# Reworking a nanobody against a STAS domain-containing protein

One arginine stands out at this binding site. It sits in a helix of the target, and the starting nanobody reaches it from several directions at once, with charge, hydrogen bonding and plain packing. The target is a STAS domain-containing protein from the bacterium Thiocapsa, and the binder is a single-domain antibody, or nanobody. Everything said here about stronger or weaker binding was read from computed models of the complexes; nothing was measured at the bench.

Target sequence: MFASRQILNLELEEVDELAIIRLPDSQLTRLERDGFKTEMINIIGRGYRFFILDLSAVRFIDISALGAILSLLNTIGPNGRMVVCGLNHLLEDVFRLTNLNRVIEIQPDLAHARQALQAD

Starting nanobody sequence: DVQLVESGGGLVQPGGSLRLSCAYSGSGYILLLVDWYRQAPGKERELVAGIAPGLTRPADSTNYADSVKGRFTISRDSAKNTVYLQMNSLKPEDTAVYYCNARFLRGDDFYSYWGQGTQVTVSS

Folding the sequences together gives this model.
């Protein structure tokens, strides 16, 4: 096996133009990164305008995976919107220490993420 | 390859105004953040103001140090790849070298660059 990337099984819920994507794994690292990006690009290509990335099952993210999440903002583009939710306190600190909380919209949980997107 | 150039510094009397510019370049880089820092002689570098482009948000996000709120305004012109710091009601305490720090994404990788600095002197 080897050198090949690990492909994640993302859980997708769709509501009109909204895609809610939950990562069921406890880790999102360089090992999962390419599979994660591939699946997310496929979902983005289906014509949704709004995205919620639910990381409530995730306990660890490395810097490579953070970069992948940010690159998806560019793929979504200015006419779309992505909200990240469900970060545990350690991951919230990682986003704050890297200043990514200033770049990515973050909400405490799925309910708040839905409300944030409805206000727009 | 990214280049950052600060400009707009100079000597001004108390109560005066200056506008600093941070011009950036780099093919294939997506701007994430620009922060203005300043450093007075013998002091540590401190954050003054920051801006994050509204990539998938309605508007740019800005933040300011308490010491400059209401006097300084950060803005950007994406067509010119430039971030501005408008400094009004300048005080002698604002005297420092001002640096811009720009953070970029290229592919999945983060990059951080500093300019060379521009001197601001507020003196009568």
């Amino acid at each position: 096996m080897f050198a090949s990337r690990q492909i994640l099984n993302l859980e997708l819920e769709e509501v009109d133009e909204l895609a809610i994507i939950r990562l069921p794994d406890s880790q999102l690292t360089r090992l999962e990164r390419d599979g994660f990006k591939t699946e997310m690009i496929n979902i983005i290509g289906r014509g949704y305008r709004f995205f919620i990335l639910d990381l409530s099952a995730v306990r660890f993210i490395d810097i490579s995976a953070l970069g992948a999440i940010l690159s998806l903002l560019n793929t979504i583009g200015p006419n779309g919107r992505m909200v990240v939710c469900g970060l545990n306190h350690l991951l919230e600190d990682v986003f704050r220490l890297t200043n990514l909380n200033r770049v990515i919209e973050i909400q405490p949980d799925l309910a708040h993420a839905r409300q944030a997107l409805q206000a727009d | 390859d990214v280049q950052l150039v600060e400009s707009g510094g100079g000597l001004v009397q108390p109560g005066g105004s200056l506008r600093l510019s941070c011009a950036y370049s780099g093919s294939g880089y997506i701007l994430l953040l620009v922060d203005w820092y300043r450093q007075a002689p013998g002091k540590e570098r401190e954050l003054v103001a920051g801006i994050a482009p509204g990539l998938t948000r309605p508007a740019d996000s800005t933040n300011y140090a308490d010491s400059v709120k209401g006097r300084f305004t950060i803005s950007r012109d994406s067509a010119k790849n430039t971030v501005y710091l408008q400094m009004n009601s300048l005080k002698p305490e604002d005297t420092a070298v001002y640096y811009c720090n720009a953070r970029f994404l290229r592919g999945d990788d983060f990059y951080s660059y500093w300019g060379q600095g521009t001197q601001v002197t507020v003196s009568s």

Residues are counted straight along each chain, so the nanobody numbers do not follow an antibody scheme.

That arginine is the target's Arg102. In the starting model, the binder's Asp35, in CDR1, formed a salt bridge with it, Asn63 in the framework hydrogen-bonded to it, and Leu33 and Ala52 packed against it. In CDR2, Arg57 hydrogen-bonded to the target's backbone at Arg102 and Val103, while Thr56 lay against the target's Leu73 and Arg81. CDR3 covered a different patch. There Phe110 filled a greasy pocket lined by the target's Ile63, Leu66, Gly67, Leu70 and Leu100, and Asp108 faced two positive residues, Arg33 and Lys37.

Each variant below carried two swaps and was compared with the incumbent, the best design up to that point.

1. Swapping in D35S and T56L was predicted to leave the nanobody a far weaker binder of the target, so the incumbent stayed. Asp35 in CDR1 had held the salt bridge to the target's Arg102, and Thr56 in CDR2 had packed on its Leu73 and Arg81. The model could not place either new side chain reliably, so no new contacts can be read. Serine carries no charge, so losing the partner for Arg102 probably hurt, though T56L may have contributed too.

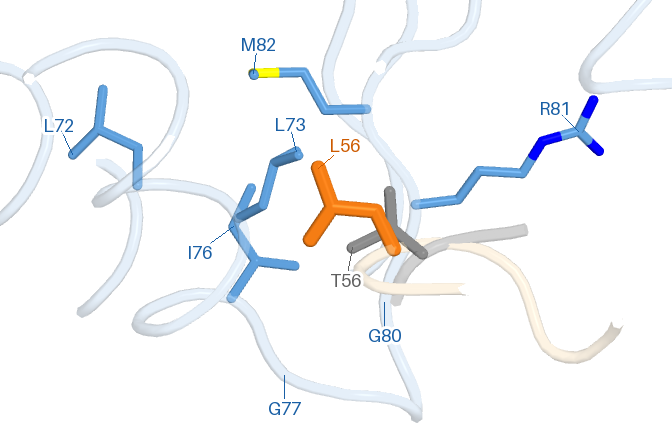
T56L laid onto the earlier design's pose, with the old side chain in gray, the new one in orange and target residues including Leu73 and Arg81 in blue. Throughout, dashed lines are the polar contacts of just the one model drawn; only those that persist from model to model count as bonds in the text.

2. My guess, following the model, was that L33F with D108S weakens binding by a wide margin; the incumbent was kept. Leu33 in CDR1 had nestled against the target's Asn99, Arg102 and Val103. Asp108 in CDR3 had paired its charge with Arg33 and Lys37, packed on Lys37 and Gly67, and hydrogen-bonded to Ser71. Neither replacement settled into a trustworthy position. Phenylalanine is bulkier than leucine and may have been hard to fit, but the two swaps cannot be separated here.

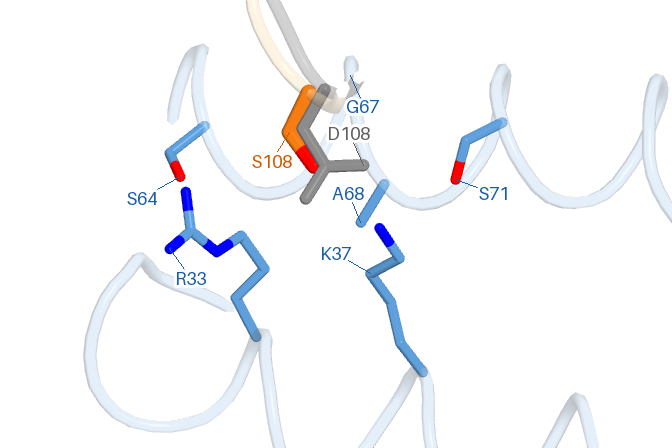
D108S beside the target's Arg33, Lys37 and Ser71.

3. With T56R and L105T applied, contact with the target was expected to weaken, and the incumbent held its place. In CDR2, Arg56 still packed on the target's Arg81 but exchanged Leu73 for Gly80. In CDR3, Leu105 had packed on Leu70 and Ser71, whereas Thr105 kept no lasting contact. The neighboring Arg57 also lost its hydrogen bond to the backbone of Val103. Setting a positive arginine against the target's own Arg81 probably did not help, since like charges repel.

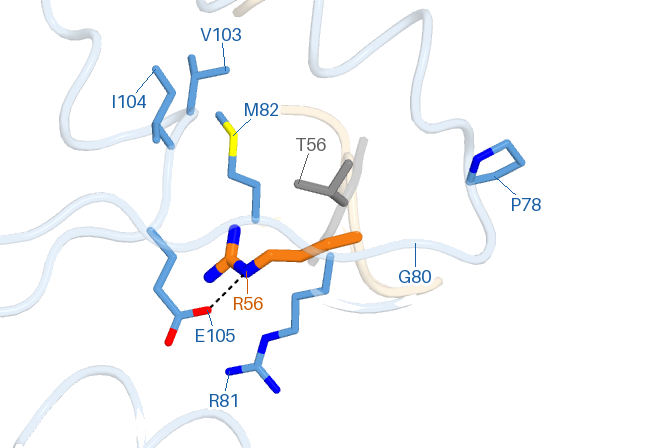
T56R near the target's Gly80, Arg81 and Val103.

4. In the presence of R103L and F110V, binding to the target appeared diminished in the model, and the incumbent was not replaced. Arg103 in CDR3 had only grazed the target's Thr98 and Asn99, and Leu103 touched even less, just Thr98. The change at 110 was more visible: Phe110 had packed on five pocket residues, and Val110 merely brushed Leu70. Leu33 lost Val103 and Arg57 lost its hydrogen bond to the backbone of Arg102 as well. Valine is probably too small to fill the space phenylalanine occupied.

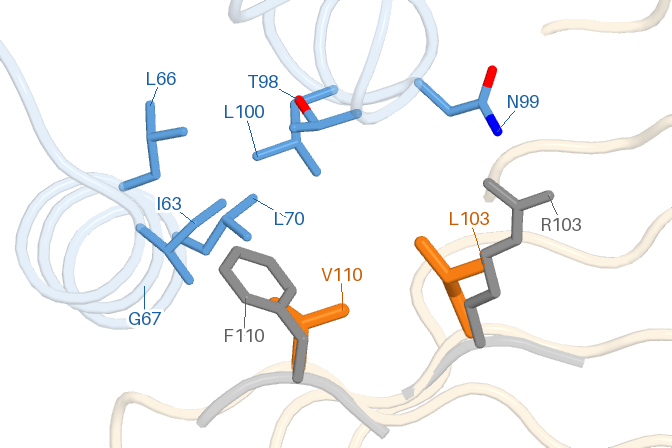
F110V and R103L, with the target's Ile63, Leu66, Leu70 and Leu100 among the residues drawn.

5. Swapping in L33I and R57L was predicted to leave the nanobody a much weaker binder of the target, so the incumbent carried on. Leu33 had packed on the target's Asn99, Arg102 and Val103. Arg57 in CDR2 had hydrogen-bonded to the backbone of Arg102 and Val103 while also packing on Val103. The model gave no dependable placement for the new pair. Leucine's side chain cannot form hydrogen bonds, which is a likely cost at 57, although L33I was changed at the same time.

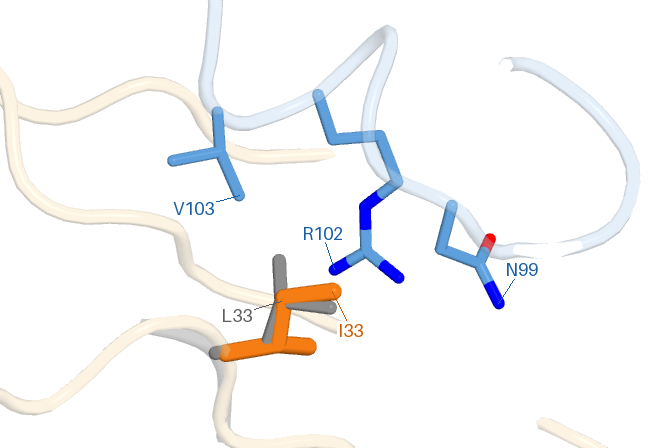
L33I laid onto the earlier design's pose, near the target's Asn99, Arg102 and Val103.

6. My guess from the model was that L33N with G107Y weakens binding severely; the incumbent remained. Position 33 was the same CDR1 leucine that packed on the target's Asn99, Arg102 and Val103. Gly107, in CDR3, had made only light contact with Ser71. Both new residues ended up in positions too uncertain to interpret. Asparagine is polar where leucine was greasy, which may suit the Val103 side of this spot poorly, but the large tyrosine could equally be to blame.

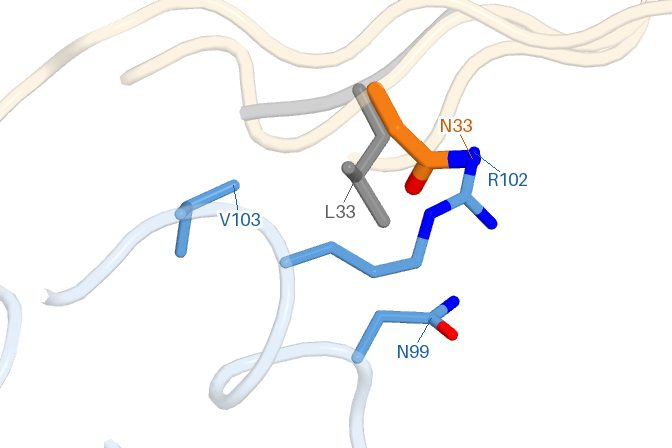
L33N near the target's Asn99, Arg102 and Val103.

7. With T56N and D108T applied, contact with the target was expected to strengthen, and this variant became the new incumbent. Asn56 in CDR2 kept the same neighbors as Thr56, the target's Leu73 and Arg81. In CDR3, Thr108 gave up the salt bridges to Arg33 and Lys37 and the hydrogen bond to Ser71. In their place it hydrogen-bonded to Arg33 and packed on Arg33, Gly67 and Ala68. These contacts do not explain the gain, and nothing here shows which swap earned it.

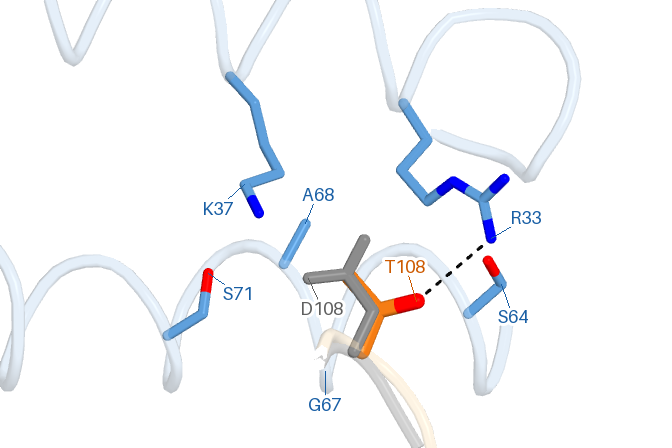
D108T beside the target's Arg33, Gly67 and Ala68.

8. In the presence of I51W and R57M, binding to the target appeared greatly diminished in the model, and the incumbent stayed. Ile51 in CDR2 had only skimmed the target's Arg102, and Trp51 did the same. Arg57 had hydrogen-bonded to the backbone of Arg102; Met57 made slight contact with Glu105 instead. The whole pose shifted, costing Leu33 its packing on Arg102 and Val103 and Asn56 its packing on Leu73. Methionine's inability to replace that hydrogen bond is one plausible cause, with the bulky tryptophan another suspect.

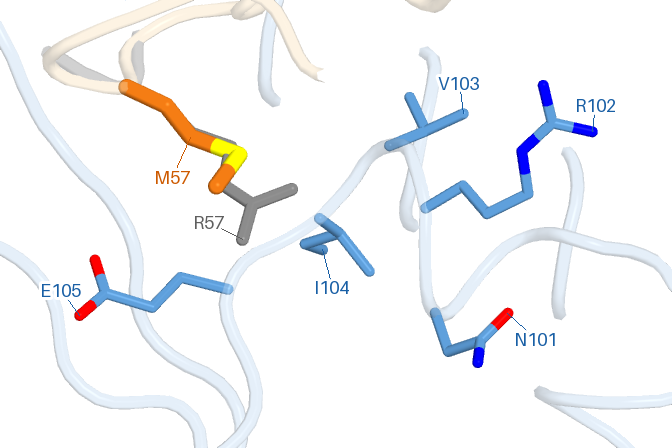
R57M near the target's Arg102, Val103 and Glu105.

9. Swapping in I51W and N56D was predicted to leave the nanobody a far weaker binder of the target, so the incumbent was retained. Before the change, Ile51 lightly touched the target's Arg102 and Asn56 packed on Leu73 and Arg81. Afterward, neither residue had a position that could be trusted. A negative aspartate near Arg81 might have been expected to help, so charge at 56 offers no explanation. The contacts leave this result unexplained.

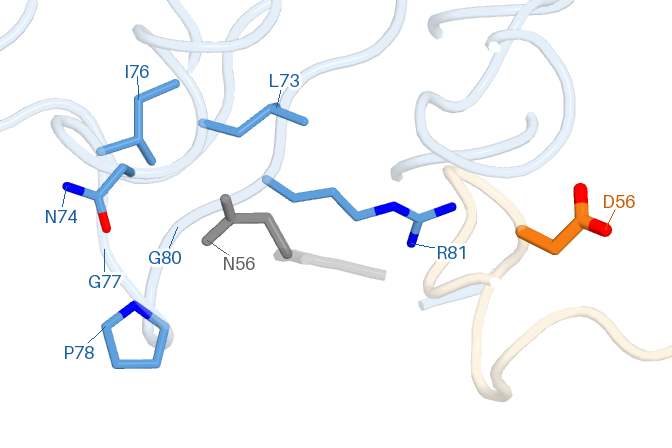
N56D laid onto the earlier design's pose, near the target's Leu73 and Arg81.

10. My guess from the model was that D35T with G107N weakens binding by a large margin; the incumbent stood. Asp35 had supplied the CDR1 salt bridge to the target's Arg102, while Gly107 in CDR3 made faint contact with Gly67 and Ser71. The model was unsure where both replacements belonged. Threonine, like serine, has no charge to offer Arg102, and that is the likeliest trouble, though the larger residue at 107 cannot be cleared.

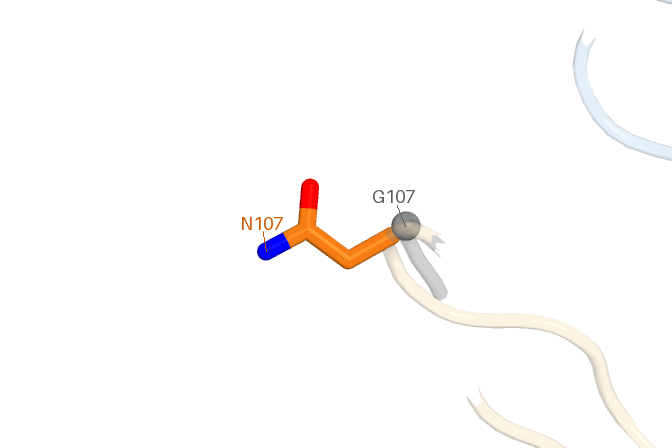
G107N, with no target residue close enough to be drawn.

11. With R103M and T108D applied, contact with the target was expected to strengthen, and this variant took over as the incumbent. Met103 in CDR3 still touched the target only lightly, now at Thr98, Leu100 and Val103. Asp108, a return to the starting residue, formed a salt bridge with Lys37, packed on it and hydrogen-bonded to Ser71. There were costs: Leu33 gained Asn99 but lost Val103, Ala52 lost Arg102, and Asn56 lost its packing on Leu73. The recovered charge pair with Lys37 may have helped, but R103M arrived with it and shares any credit.

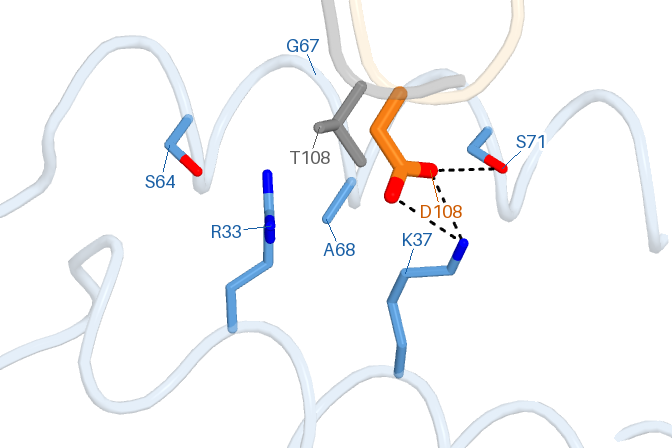
T108D beside the target's Lys37 and Ser71.

12. In the presence of L55Y and N56E, binding to the target appeared greatly diminished in the model, leaving the incumbent in place. These are neighbors in CDR2. Leu55 had packed on the target's Leu73, and Asn56 had hydrogen-bonded to that residue's backbone while packing on Arg81. The new side chains could not be positioned with any confidence. Tyrosine is larger than leucine and may have crowded this edge, but the paired swaps keep that uncertain.

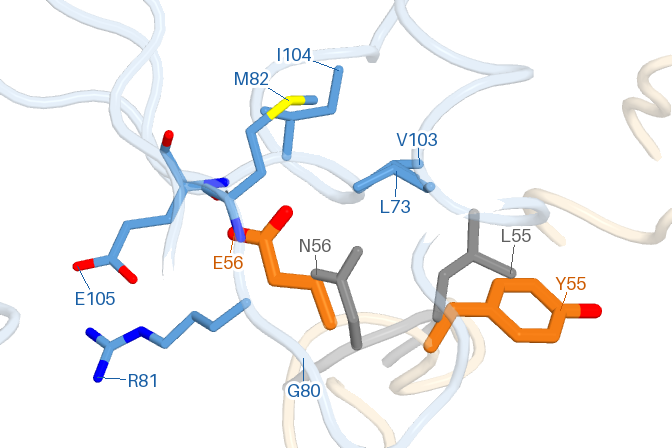
N56E and L55Y near the target's Leu73 and Arg81.

13. Swapping in L32W and L33M was predicted to leave the nanobody a far weaker binder of the target, and the incumbent was unchanged. Both positions lie in CDR1. Leu32 had packed on the target's Leu70 and Val103, and Leu33 on Asn99 and Arg102. No reliable arrangement emerged for either replacement. Tryptophan is much bigger than leucine and may not have fitted between those neighbors, though methionine's part is unknown.

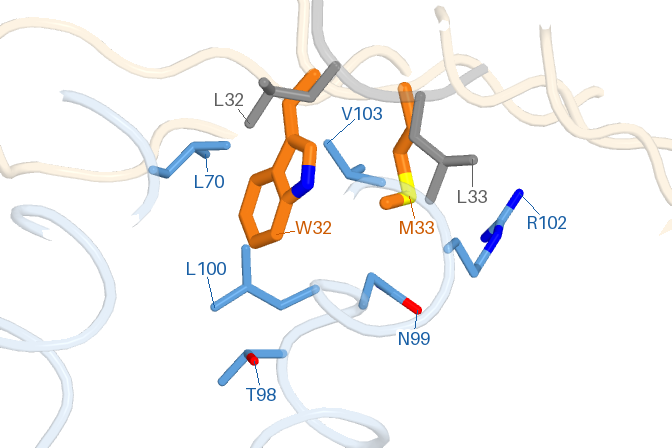
L32W and L33M near the target's Leu70, Asn99, Arg102 and Val103.

14. My guess from the model was that G50F with N56K weakens binding; the incumbent stayed on. Phe50 in CDR2 turned a light touch on the target's Arg102 into real packing, and Met103 picked up Asn99. Lys56 packed on Leu73 but lost Asn56's hydrogen bond to that residue's backbone and its packing on Arg81. Ile30 also let go of Asn74, and Asn63 lost its hydrogen bond to Arg102. Lysine probably sits uneasily near Arg81, because both are positive.

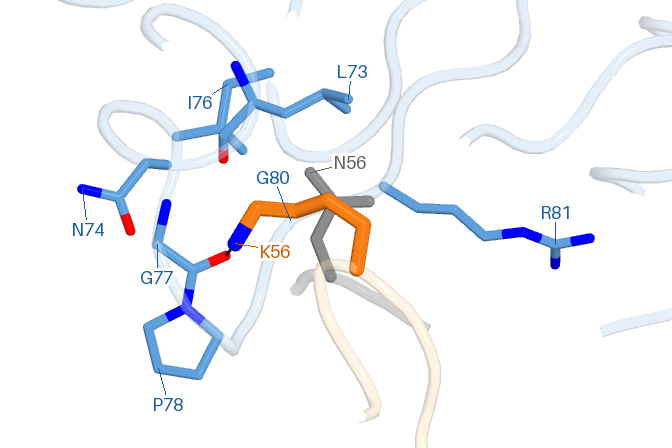
N56K near the target's Leu73, Asn74 and Arg81.

15. With L55Y and R57W applied, contact with the target was expected to weaken drastically, so the incumbent remained. Tyr55 held nothing steadily, where Leu55 had packed on the target's Leu73. Trp57 packed on Arg81 and Asp120, but Arg57's hydrogen bond to the backbone of Val103 was gone. Elsewhere, the binder's Asp108 came close to the target's Asp34, an unfavorable meeting of two negative charges that may have added to the damage.

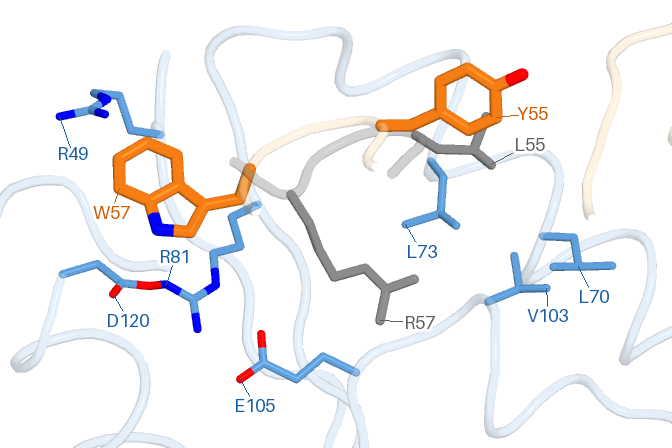
R57W and L55Y, with the target's Leu73, Arg81, Val103 and Asp120 among the residues drawn.

16. In the presence of I51V and F110S, binding to the target appeared greatly diminished in the model, and the incumbent was kept. Val51 grazed the target's Arg102 just as Ile51 had. Phe110, however, had packed on Ile63, Leu66, Gly67, Leu70 and Leu100, and Ser110 was left with a faint touch on Leu70. Leu55 also lost its packing on Leu73. Serine is small and polar, so it probably left the greasy pocket largely unfilled.

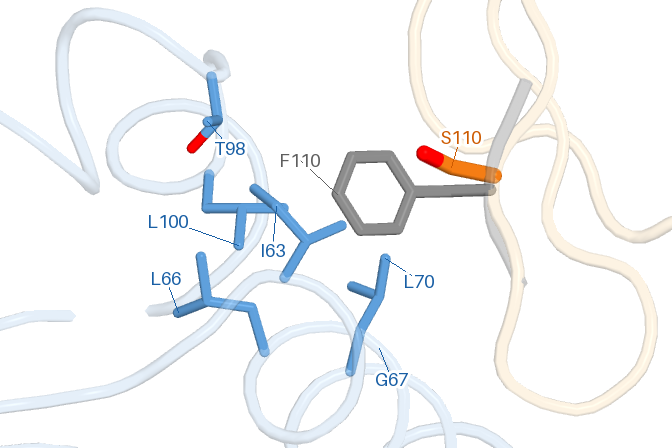
F110S at the pocket lined by the target's Ile63, Leu66, Leu70 and Leu100.

17. Swapping in D35S and D108K was predicted to leave the nanobody a far weaker binder of the target, so the incumbent survived. Asp35 had bridged to the target's Arg102; Asp108 had bridged to Lys37 and hydrogen-bonded to Ser71. The model offered no firm position for either new residue. One swap removed a negative charge and the other reversed one, leaving a positive lysine to face Arg33 and Lys37. Repulsion there is a reasonable inference, alongside the loss at 35.

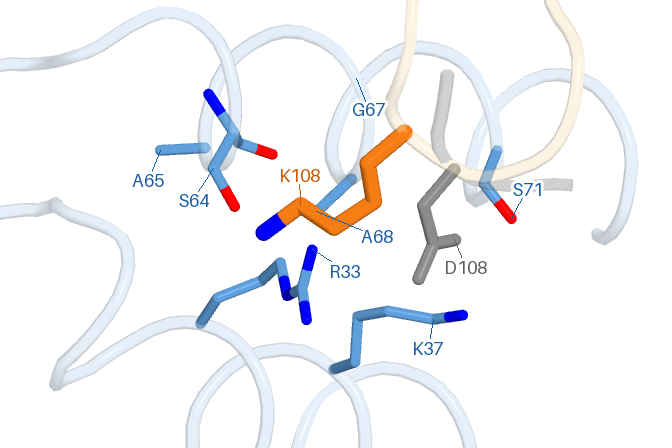
D108K laid onto the earlier design's pose, beside the target's Arg33, Lys37 and Ser71.

18. My guess from the model was that L33I with M103L weakens binding; the incumbent was not displaced. Ile33 kept the target's Asn99 and Arg102 and added Val103, and Ala52 regained its packing on Arg102. Against that, Leu103 lost Met103's light touch on Val103, and Leu32 lost its packing on Leu70. Contacts were both won and lost, and they do not settle why the prediction fell.

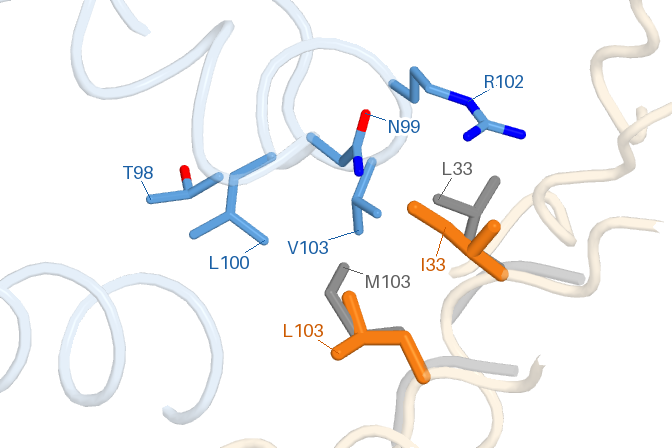
L33I and M103L near the target's Asn99, Leu100, Arg102 and Val103.

The best design overall was the variant from the eleventh trial. It differs from the starting nanobody at just two positions, Asn56 in place of threonine and Met103 in place of arginine, since position 108 went to threonine and then back to aspartate. It was predicted to bind far more strongly than the start, but the two lasting swaps were never tested apart.

Final nanobody sequence: DVQLVESGGGLVQPGGSLRLSCAYSGSGYILLLVDWYRQAPGKERELVAGIAPGLNRPADSTNYADSVKGRFTISRDSAKNTVYLQMNSLKPEDTAVYYCNAMFLRGDDFYSYWGQGTQVTVSS

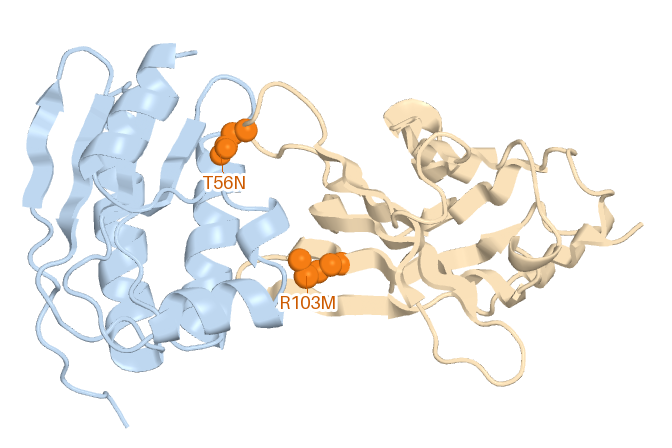
The whole final complex, target in pale blue and binder in pale orange, with the side chains that differ from the start, Asn56 and Met103, as orange spheres.

What does this target seem to want from a binder? First, the predictions favor a negative charge facing Arg102. Asp35 supplied it, and every variant with an uncharged serine or threonine there fell far behind, though always with a second swap alongside.

Second, they favor a large, greasy aromatic ring in the pocket formed by Ile63, Leu66, Gly67, Leu70 and Leu100. Phe110 filled it, while valine and serine both lost most of that contact. Leucines at 32 and 33 also look well suited to the nearby surface around Leu70, Asn99, Arg102 and Val103. No replacement tried at either position came out ahead, but each had a partner swap.

Third, CDR2 appears to need arginine at 57, whose side chain hydrogen-bonds to the target's backbone near Arg102 and Val103. Leucine, methionine and tryptophan all coincided with large predicted losses. Next door, leucine at 55 and the small, polar, uncharged asparagine at 56 belong to the best design; tyrosine at 55 and charged residues at 56 appeared only in weaker variants.

Finally, aspartate at 108 suits the positive patch around Lys37, and lysine there is best avoided. Threonine was tolerated in one improved variant, so the negative charge looks helpful rather than essential. Methionine at 103 is a sensible choice, but its own contribution remains unproven.